Designing a minibinder for a Flavobacterium response regulator

The target is a response regulator receiver domain-containing protein from Flavobacterium.

Target sequence: MKNIYFADDDPDDREIFAEIFYEMFPLAGLRLFENGKALMEALSVKPDPLPDLILLDLQMPLKDGFECLKEIRSCSEDIKDIRVIIFSTSGNPRTMERAFGMGADFYAVKPVSYSDLKFLIRRVMEIDWKDPHAGHGFLLS

Starting binder sequence: HHHHHHDRDQENRRRFLFILQKAAKKRLRGNGGLQEVVVPIFEELIENNDYDAAERLYRIVRSL

The predicted pose of the binder on its target:
């Protein structure tokens, strides 16, 4: 059973993601965080089980997505290896290069249509983490 | 009498566009002149079921 953490400061983004996610994957786990500080506090207690995947918005108050990514990759072996997908409105190549260099596993640009959002959530949940880049570039599309 | 899947898809697309309208309003905070023009255009496009145009408008707003 997959267990997903999603950190995003926009309550509407969290709500629509959660609705689609539970409709498509009713047996999977989802935990939502409204900012990077809340995400890192949850990880600091070393939850059992750890999340299988973190979806991470870049622009968040209190602690942004790059700060979270840096902290995750600096943690103990269990936490530092958690899969991280950046989920951002920014398609800027410099932003993607920075995320790649900081150890994000993938980068996804937030879609502008409902059907593309559903498709992206399916793509994320279907990643084979034994061979994650087979047929995929760093930018999920 | 609509087909349930068709009605649900149209409702969800419309609902998502209202979420994008709120995101556009938030993104344009601090530019009140532009916000006051763009938000009503969004509303009109959604009300007229011109969803493709509303999506294009949001893409423009996001690029600003």
């Amino acid at each position: 059973m997959k267990n997903i953490y999603f950190a995003d400061d926009d309550p509407d983004d969290r709500e629509i993601f959660a609705e689609i996610f539970y409709e498509m994957f009713p047996l999977a786990g989802l935990r939502l965080f409204e900012n990077g500080k809340a995400l890192m506090e949850a990880l600091s207690v070393k939850p059992d089980p750890l999340p299988d995947l973190i979806l991470l918005d870049l622009q968040m108050p209190l602690k942004d997505g790059f700060e979270c990514l840096k902290e995750i990759r600096s943690c103990s072996e269990d936490i530092k290896d958690i899969r991280v997908i950046i989920f951002s409105t920014s398609g800027n190549p410099r932003t993607m290069e920075r995320a790649f260099g900081m150890g994000a596993d993938f980068y996804a640009v937030k879609p502008v249509s409902y059907s593309d959002l559903k498709f992206l959530i399916r793509r994320v949940m279907e990643i084979d983490w034994k061979d994650p880049h087979a047929g995929h570039g760093f930018l999920l599309s | 009498h609509h087909h349930h899947h068709h009605d649900r898809d149209q409702e969800n697309r419309r609902r998502f566009l209202f979420i994008l309208q709120k995101a556009a309003k938030k993104r344009l905070r601090g530019n009140g002149g532009l916000q006051e023009v763009v938000v009503p255009i969004f509303e009109e496009l959604i009300e007229n079921n011109d969803y493709d145009a509303a999506e294009r408008l949001y893409r423009i707003v996001r690029s600003l």

Every structure here is predicted, and every binding outcome is inferred from those models rather than measured.

1. Problem: The starting binder is our first template, the best design so far. Evaluate Tyr58Phe/Arg62Phe: better binder, worse binder, or equivalent? Solution: A worse binder, by prediction. On the template's third helix, Tyr58 rests against target Val112, while Arg62 lies against target Thr89 and hydrogen-bonds to the backbone of Lys110. A phenylalanine side chain cannot make that bond, which may matter, but the candidate has no reliable bound model and the two changes cannot be judged separately.

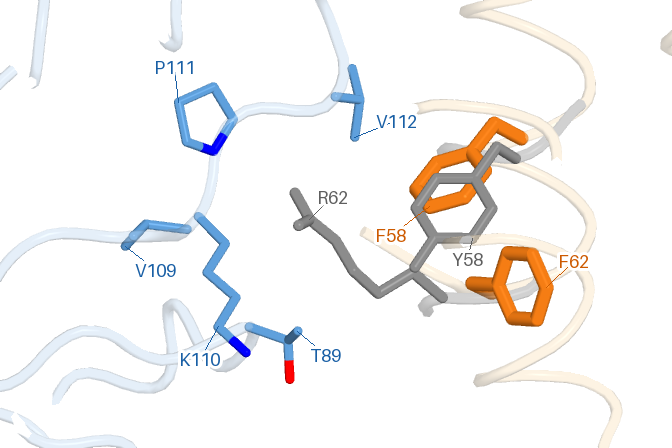
Tyr58Phe/Arg62Phe is shown with old side chains in gray, new ones in orange, and target residues including Thr89, Lys110 and Val112 in blue. The close-ups each come from a single predicted structure, whose polar contacts are dashed; the text goes by what most predictions agree on, which may be fewer bonds.

2. Problem: Determine whether the Arg62Tyr candidate retains, exceeds, or falls short of the template's binding. Solution: It is predicted to fall short. This time binder Arg62 changes alone, and the candidate again cannot be placed on the target with confidence. Tyrosine can donate a hydrogen bond, but its rigid ring probably cannot follow arginine's flexible path past target Thr89 to the Lys110 backbone. Arg62 stays.

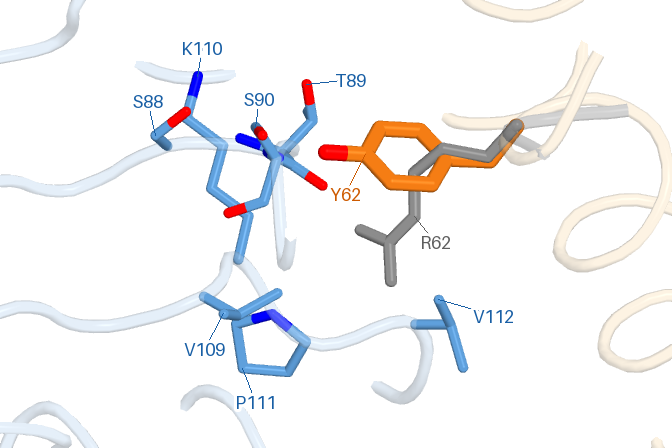
Arg62Tyr is overlaid on the template's pose near target Thr89, Lys110 and Val112.

3. Problem: Tell me if Arg15Lys compromises binding. Solution: It doesn't; it strengthens predicted binding. On the binder's first helix, Arg15 forms a salt bridge with target Glu19, whereas lysine pairs with target Glu15 and leans on Ile16. Target Tyr114 also trades its hydrogen bond with binder Asn12 for one with binder Asp9, although that aspartate comes close to the like charge of target Glu23. The slimmer positive side chain may let the helix settle differently. Arg15Lys enters the template.

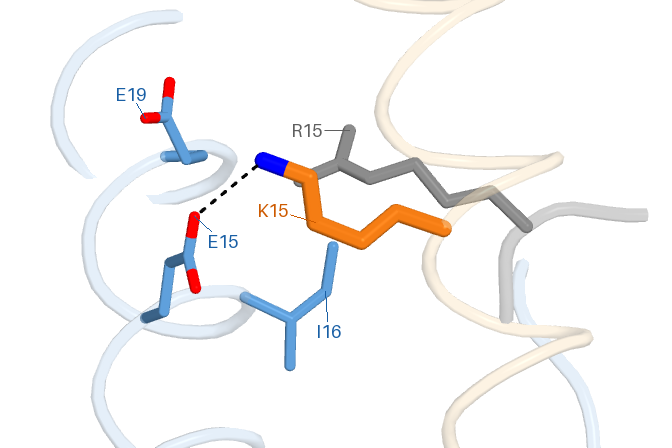
Arg15Lys is shown with target Glu15, Ile16 and Glu19.

4. Problem: I'm curious whether His6Met leaves the target bound more firmly than the template does. Solution: No, less firmly in the prediction. Position 6 lies early in the binder's first helix, and neither histidine nor methionine makes a lasting contact with the target. The contacts do not explain this result, and His6 is kept.

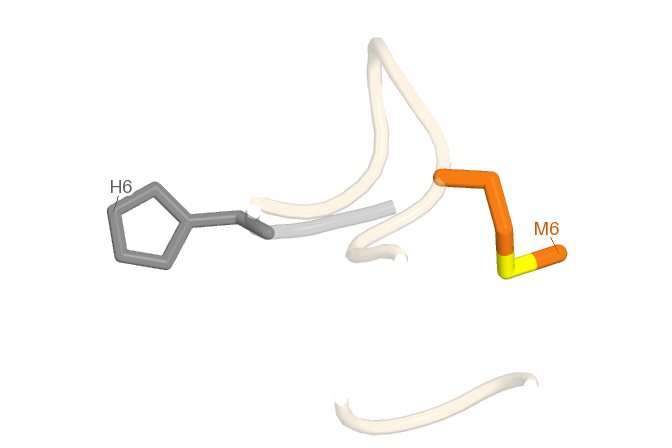
His6Met is shown with the template overlaid on the candidate's pose and no target residue near enough to draw.

5. Problem: Does Leu20Phe cost us anything in binding to the target? Solution: Yes, a great deal of predicted binding is lost. Leu20, on the binder's first helix, only grazes target Val112, and with phenylalanine no dependable bound arrangement emerges. A light contact need not mean spare room: the larger ring may crowd the target or disturb the binder's own packing. Leu20 remains.

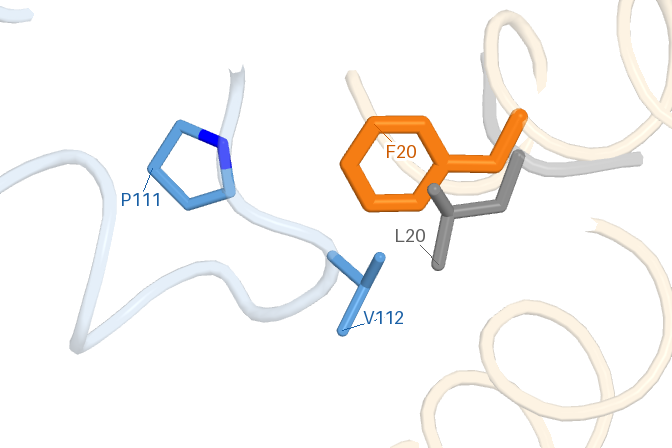
Leu20Phe is overlaid on the template's pose beside target Pro111 and Val112.

6. Problem: Evaluate Ile19Tyr: better binder, worse binder, or equivalent? Solution: A better binder, as modelled. Ile19 on the binder's first helix sits against target Asp12 and Ile16. Tyrosine keeps those contacts and extends to target Asp13, touching it and forming a hydrogen bond. A ring tipped with a hydroxyl seems well suited to this border between nonpolar and acidic surface. Nearby, target Ile16 gains contact with binder Phe16 and loses it with binder Asn12. Binder Lys26 gains a salt bridge to target Asp12, while binder Lys15 loses its bridge to target Glu15. Ile19Tyr is carried forward.

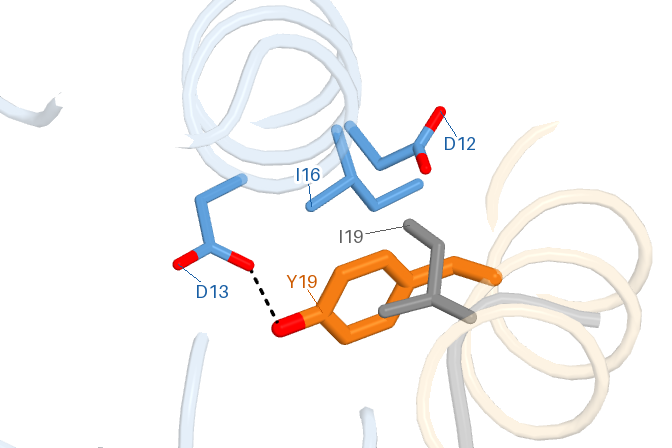
Ile19Tyr is shown with target Asp12, Asp13 and Ile16.

7. Problem: Determine whether the Arg8Thr candidate retains, exceeds, or falls short of the template's binding. Solution: Its computed binding falls far short. Arg8, early in the binder's first helix, lies against target Glu23 and forms a salt bridge with it. Threonine is short and uncharged, and its branched side chain is less favorable in a helix. The candidate's placement is uncertain, but losing a charged anchor is a plausible cause. Arg8 stays.

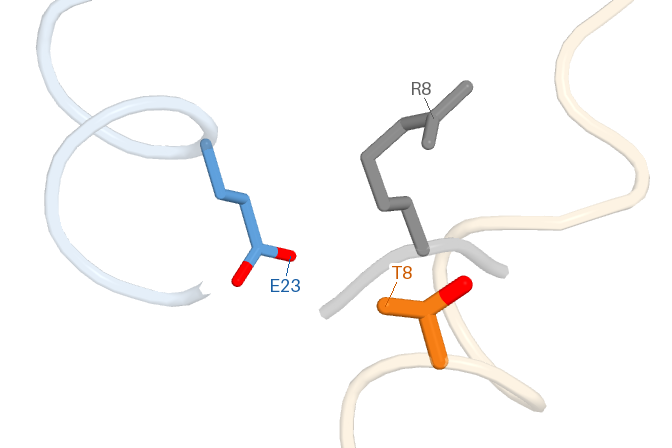
Arg8Thr is shown beside target Glu23.

8. Problem: Tell me if Arg8Ile/Lys26Arg compromises binding. Solution: Yes, predicted binding is badly compromised. The changes sit at opposite ends of the first helix's binding face, where binder Arg8 pairs with target Glu23 and binder Lys26 with target Asp10 and Asp12. Isoleucine removes a charge, while arginine preserves one in a different shape. No trustworthy complex is obtained, and either change could be responsible. Neither is kept.

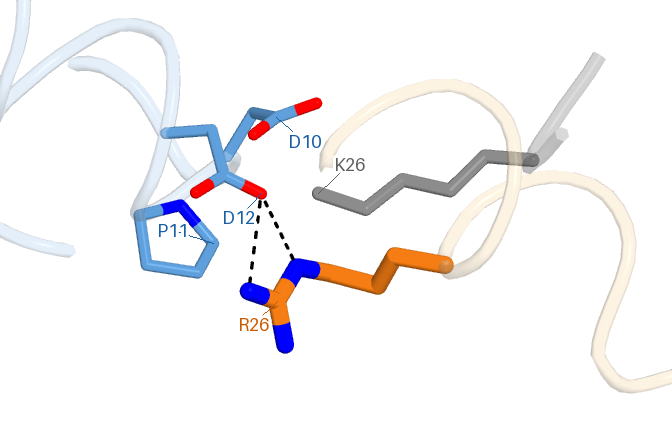
Lys26Arg is shown with target Asp10, Pro11 and Asp12.

9. Problem: I would appreciate your insight: does Asn12Met/Asn49Glu leave the target bound more firmly than the template does? Solution: Yes, more firmly, according to the prediction. Asn12 on the binder's first helix touches target Tyr114 and hydrogen-bonds to the backbone of target Glu19. Methionine gives up that bond and nestles among target Glu19, Ile20 and Tyr114, while a backbone hydrogen bond between binder Asp9 and target Tyr114 also disappears. Binder position 49, in a loop, has no persistent target contact before or after. Added nonpolar packing is the likelier explanation, though neither change is tested alone. Both join the template.

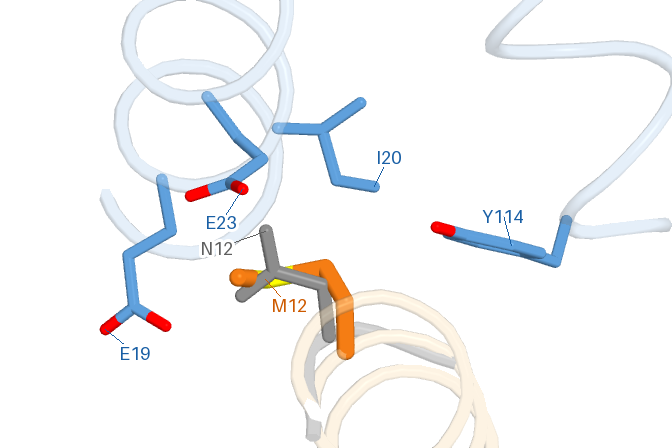
Asn12Met is shown with target Glu19, Ile20, Glu23 and Tyr114.

10. Problem: Does Phe16Leu/Arg59Ile cost us anything in binding? Solution: Yes, the expected loss is large. Phe16, in the middle of the binder's first helix, fits against target Ile16, Val112, Ser113, Tyr114 and Leu117. Arg59 on its third helix also touches target Val112. Leucine may fill this largely nonpolar patch less completely than the ring does, but with paired changes and no convincing bound model, that remains an inference. The template stands.

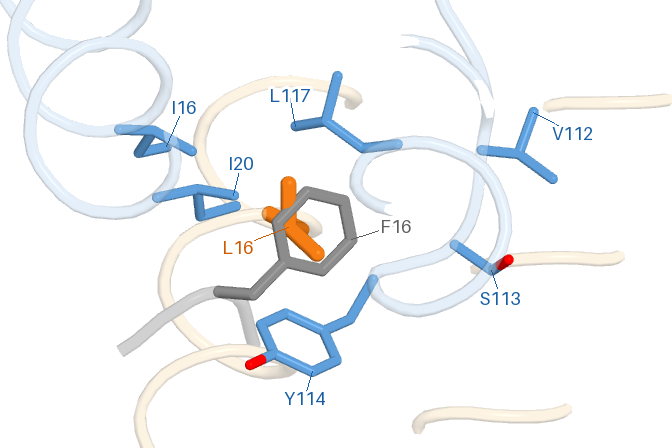
Phe16Leu is shown among target Ile16, Ile20, Val112, Ser113, Tyr114 and Leu117.

11. Problem: Evaluate Lys26Arg on its own: better binder, worse binder, or equivalent? Solution: A far worse binder, by prediction. Like the binder's lysine, arginine forms salt bridges with target Asp10 and Asp12, and it adds packing against target Pro11 and Asp12. However, binder Tyr19 loses its hydrogen bond and packing with target Asp13 and now touches target Glu15. The bulkier charged group may shift the helix, so a conservative change should be judged by its neighbors too. Lys26 is retained.

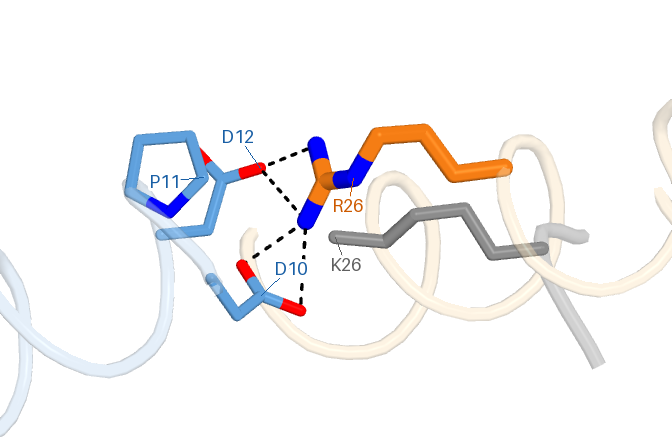
Lys26Arg is shown next to target Asp10, Pro11 and Asp12.

12. Problem: Determine whether Met12Arg/Ile60Ala retains, exceeds, or falls short of the template's binding. Solution: It is predicted to fall far short. Binder Met12 lies against target Glu19, Ile20 and Tyr114, whereas Ile60 on the binder's third helix has no regular target partner. The candidate finds no well-defined position on the target. Arginine may bring charge into a partly nonpolar site, alanine may loosen the binder's fold, or both may happen. Neither change is adopted.

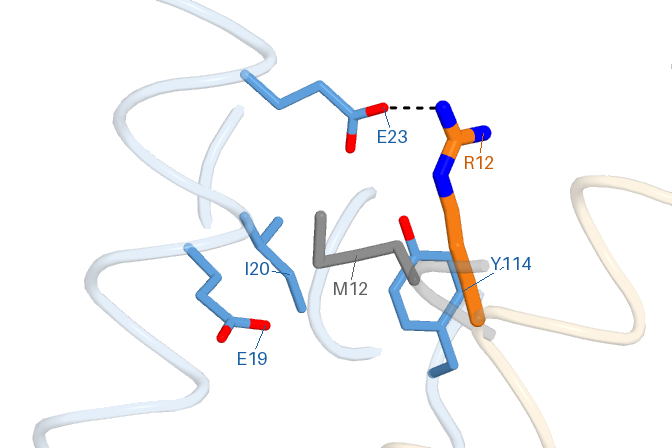
Met12Arg is shown with target Glu19, Ile20, Glu23 and Tyr114.

13. Problem: Tell me if Asp9Glu/Lys26Arg compromises binding. Solution: Yes, modelled binding is severely compromised. On the binder's first helix, Glu9 preserves Asp9's packing against target Tyr114 and its salt bridge with target Lys118, but loses the hydrogen bond to Tyr114. Binder Arg26 keeps the bridges to target Asp10 and Asp12 and adds packing against the latter. Since Lys26Arg alone already brings a large predicted loss, the effect of Asp9Glu is unresolved. The template is unchanged.

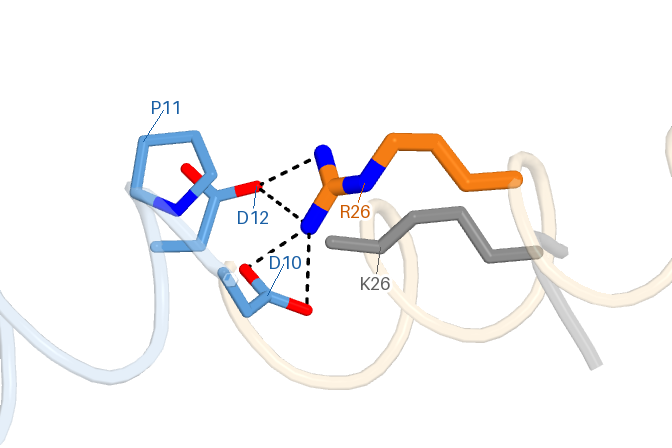
Lys26Arg is shown alongside target Asp10, Pro11 and Asp12.

14. Problem: I'm curious whether Lys22Arg/Ala23Lys holds the target more firmly than the template does. Solution: Yes, it is expected to hold more firmly. On the binder's first helix, Arg22 reproduces lysine's packing and salt bridge with target Asp12. Binder Ala23 has no consistent target contact, but Lys23 reaches target Asp10 and Asp13, forming salt bridges and resting against Asp13. Extra positive charge facing this acidic cluster is a reasonable explanation, although the gain belongs to the pair. Both changes are carried forward.

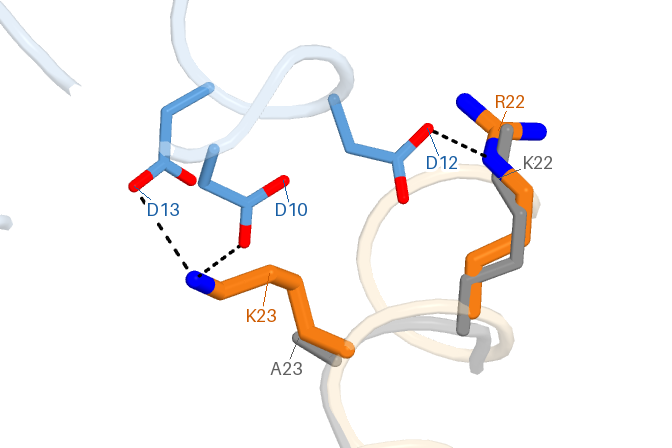
Lys22Arg/Ala23Lys is shown with target Asp10, Asp12 and Asp13.

15. Problem: Does His5Trp/Glu36Arg cost us anything in binding? Solution: No cost; predicted binding holds about level. Position 5 on the binder's first helix and position 36 on its second make no sustained target contact before or after. That may be why a larger ring and a reversed charge are tolerated. With no clear gain, the template stays as it is.

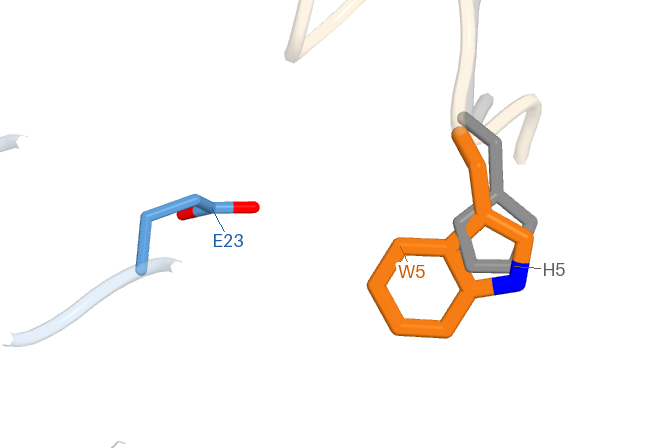
His5Trp is shown with target Glu23.

16. Problem: Evaluate Arg8Lys/Lys15Trp: better binder, worse binder, or equivalent? Solution: A worse binder, as computed. In the current template, Arg8 forms a salt bridge with target Glu23, and binder Lys15 with target Glu19. Both bridges vanish: the shorter Lys8 merely touches target Glu23, and the uncharged Trp15 lies against target Glu15 and Ile16. Binder Phe16 also loses contact with target Leu117, and binder Glu55 loses its hydrogen bond to the target's Tyr114 backbone. The new packing apparently does not repay these losses, and neither change is kept.

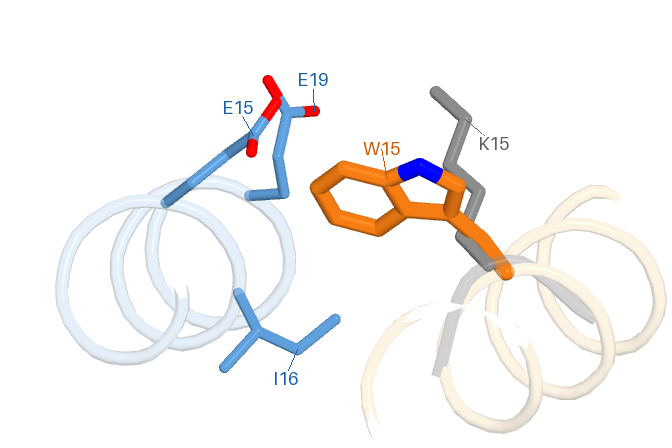
Lys15Trp is shown with target Glu15, Ile16 and Glu19.

17. Problem: Determine whether Lys15Arg/Phe16His retains, exceeds, or falls short of the template's binding. Solution: It falls far short in the prediction. Binder Arg15 keeps the salt bridge to target Glu19 and also pairs with target Glu15. Binder His16 still touches target Ile16, Ser113 and Tyr114 and hydrogen-bonds to the Val112 backbone, but lacks phenylalanine's packing against Val112 and Leu117. Binder Arg62 also slips off target Thr89. A smaller, polar ring probably suits this patch poorly, though arginine at binder position 15 fares worse than lysine in candidate 3's comparison and may share the blame. Both changes are dropped.

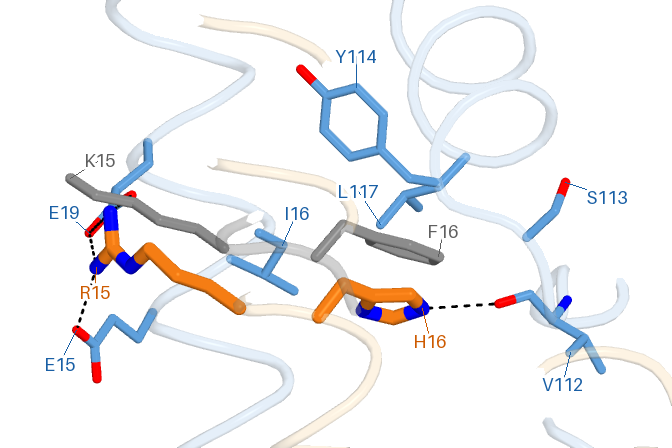
Lys15Arg/Phe16His is shown with target Glu15, Ile16, Glu19, Val112, Ser113, Tyr114 and Leu117.

The best design overall is candidate 14, which carries Asn12Met/Arg15Lys/Ile19Tyr/Lys22Arg/Ala23Lys/Asn49Glu. Its interface is confidently modelled, and it is predicted to bind far better than the starting binder.

Final binder sequence: HHHHHHDRDQEMRRKFLFYLQRKAKKRLRGNGGLQEVVVPIFEELIENEDYDAAERLYRIVRSL

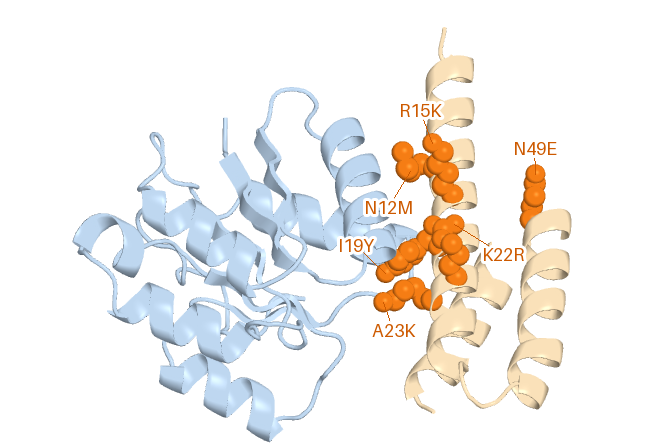
The whole final complex is shown with the target in pale blue, the binder in pale orange, and side chains that differ from the start as orange spheres.

For this target, the predictions favor a binder helix with a nonpolar center and positive charge toward both ends. At the center, binder Phe16 covers the patch formed by target Ile16, Val112, Ser113, Tyr114 and Leu117. Beside it, the favored design has a flexible nonpolar methionine at position 12, against target Ile20 and Tyr114, and a tyrosine at position 19, which both packs and hydrogen-bonds to target Asp13.

Around that center, the models favor long basic side chains facing the target's acids. Binder Arg8 meets target Glu23, binder Lys15 meets target Glu19, and binder Arg22, Lys23 and Lys26 share the target's cluster of Asp10, Asp12 and Asp13. Binder Asp9 supplies the opposite charge for target Lys118 and, with binder Arg13, touches target Tyr114. The binder's third helix supports the interface through Glu55, Tyr58, Arg59 and Arg62, which lie along the target's stretch from Lys110 to Tyr114, with Arg62 also reaching target Thr89.

The predictions argue against threonine at binder position 8, phenylalanine at 20, arginine at 26, tyrosine at 62 and, for no evident reason, methionine at 6. Less certainly, because these changes come in pairs, they also disfavor a smaller or polar residue at 16, a positive charge at 12, and trading the salt bridges at 8 and 15 for packing alone.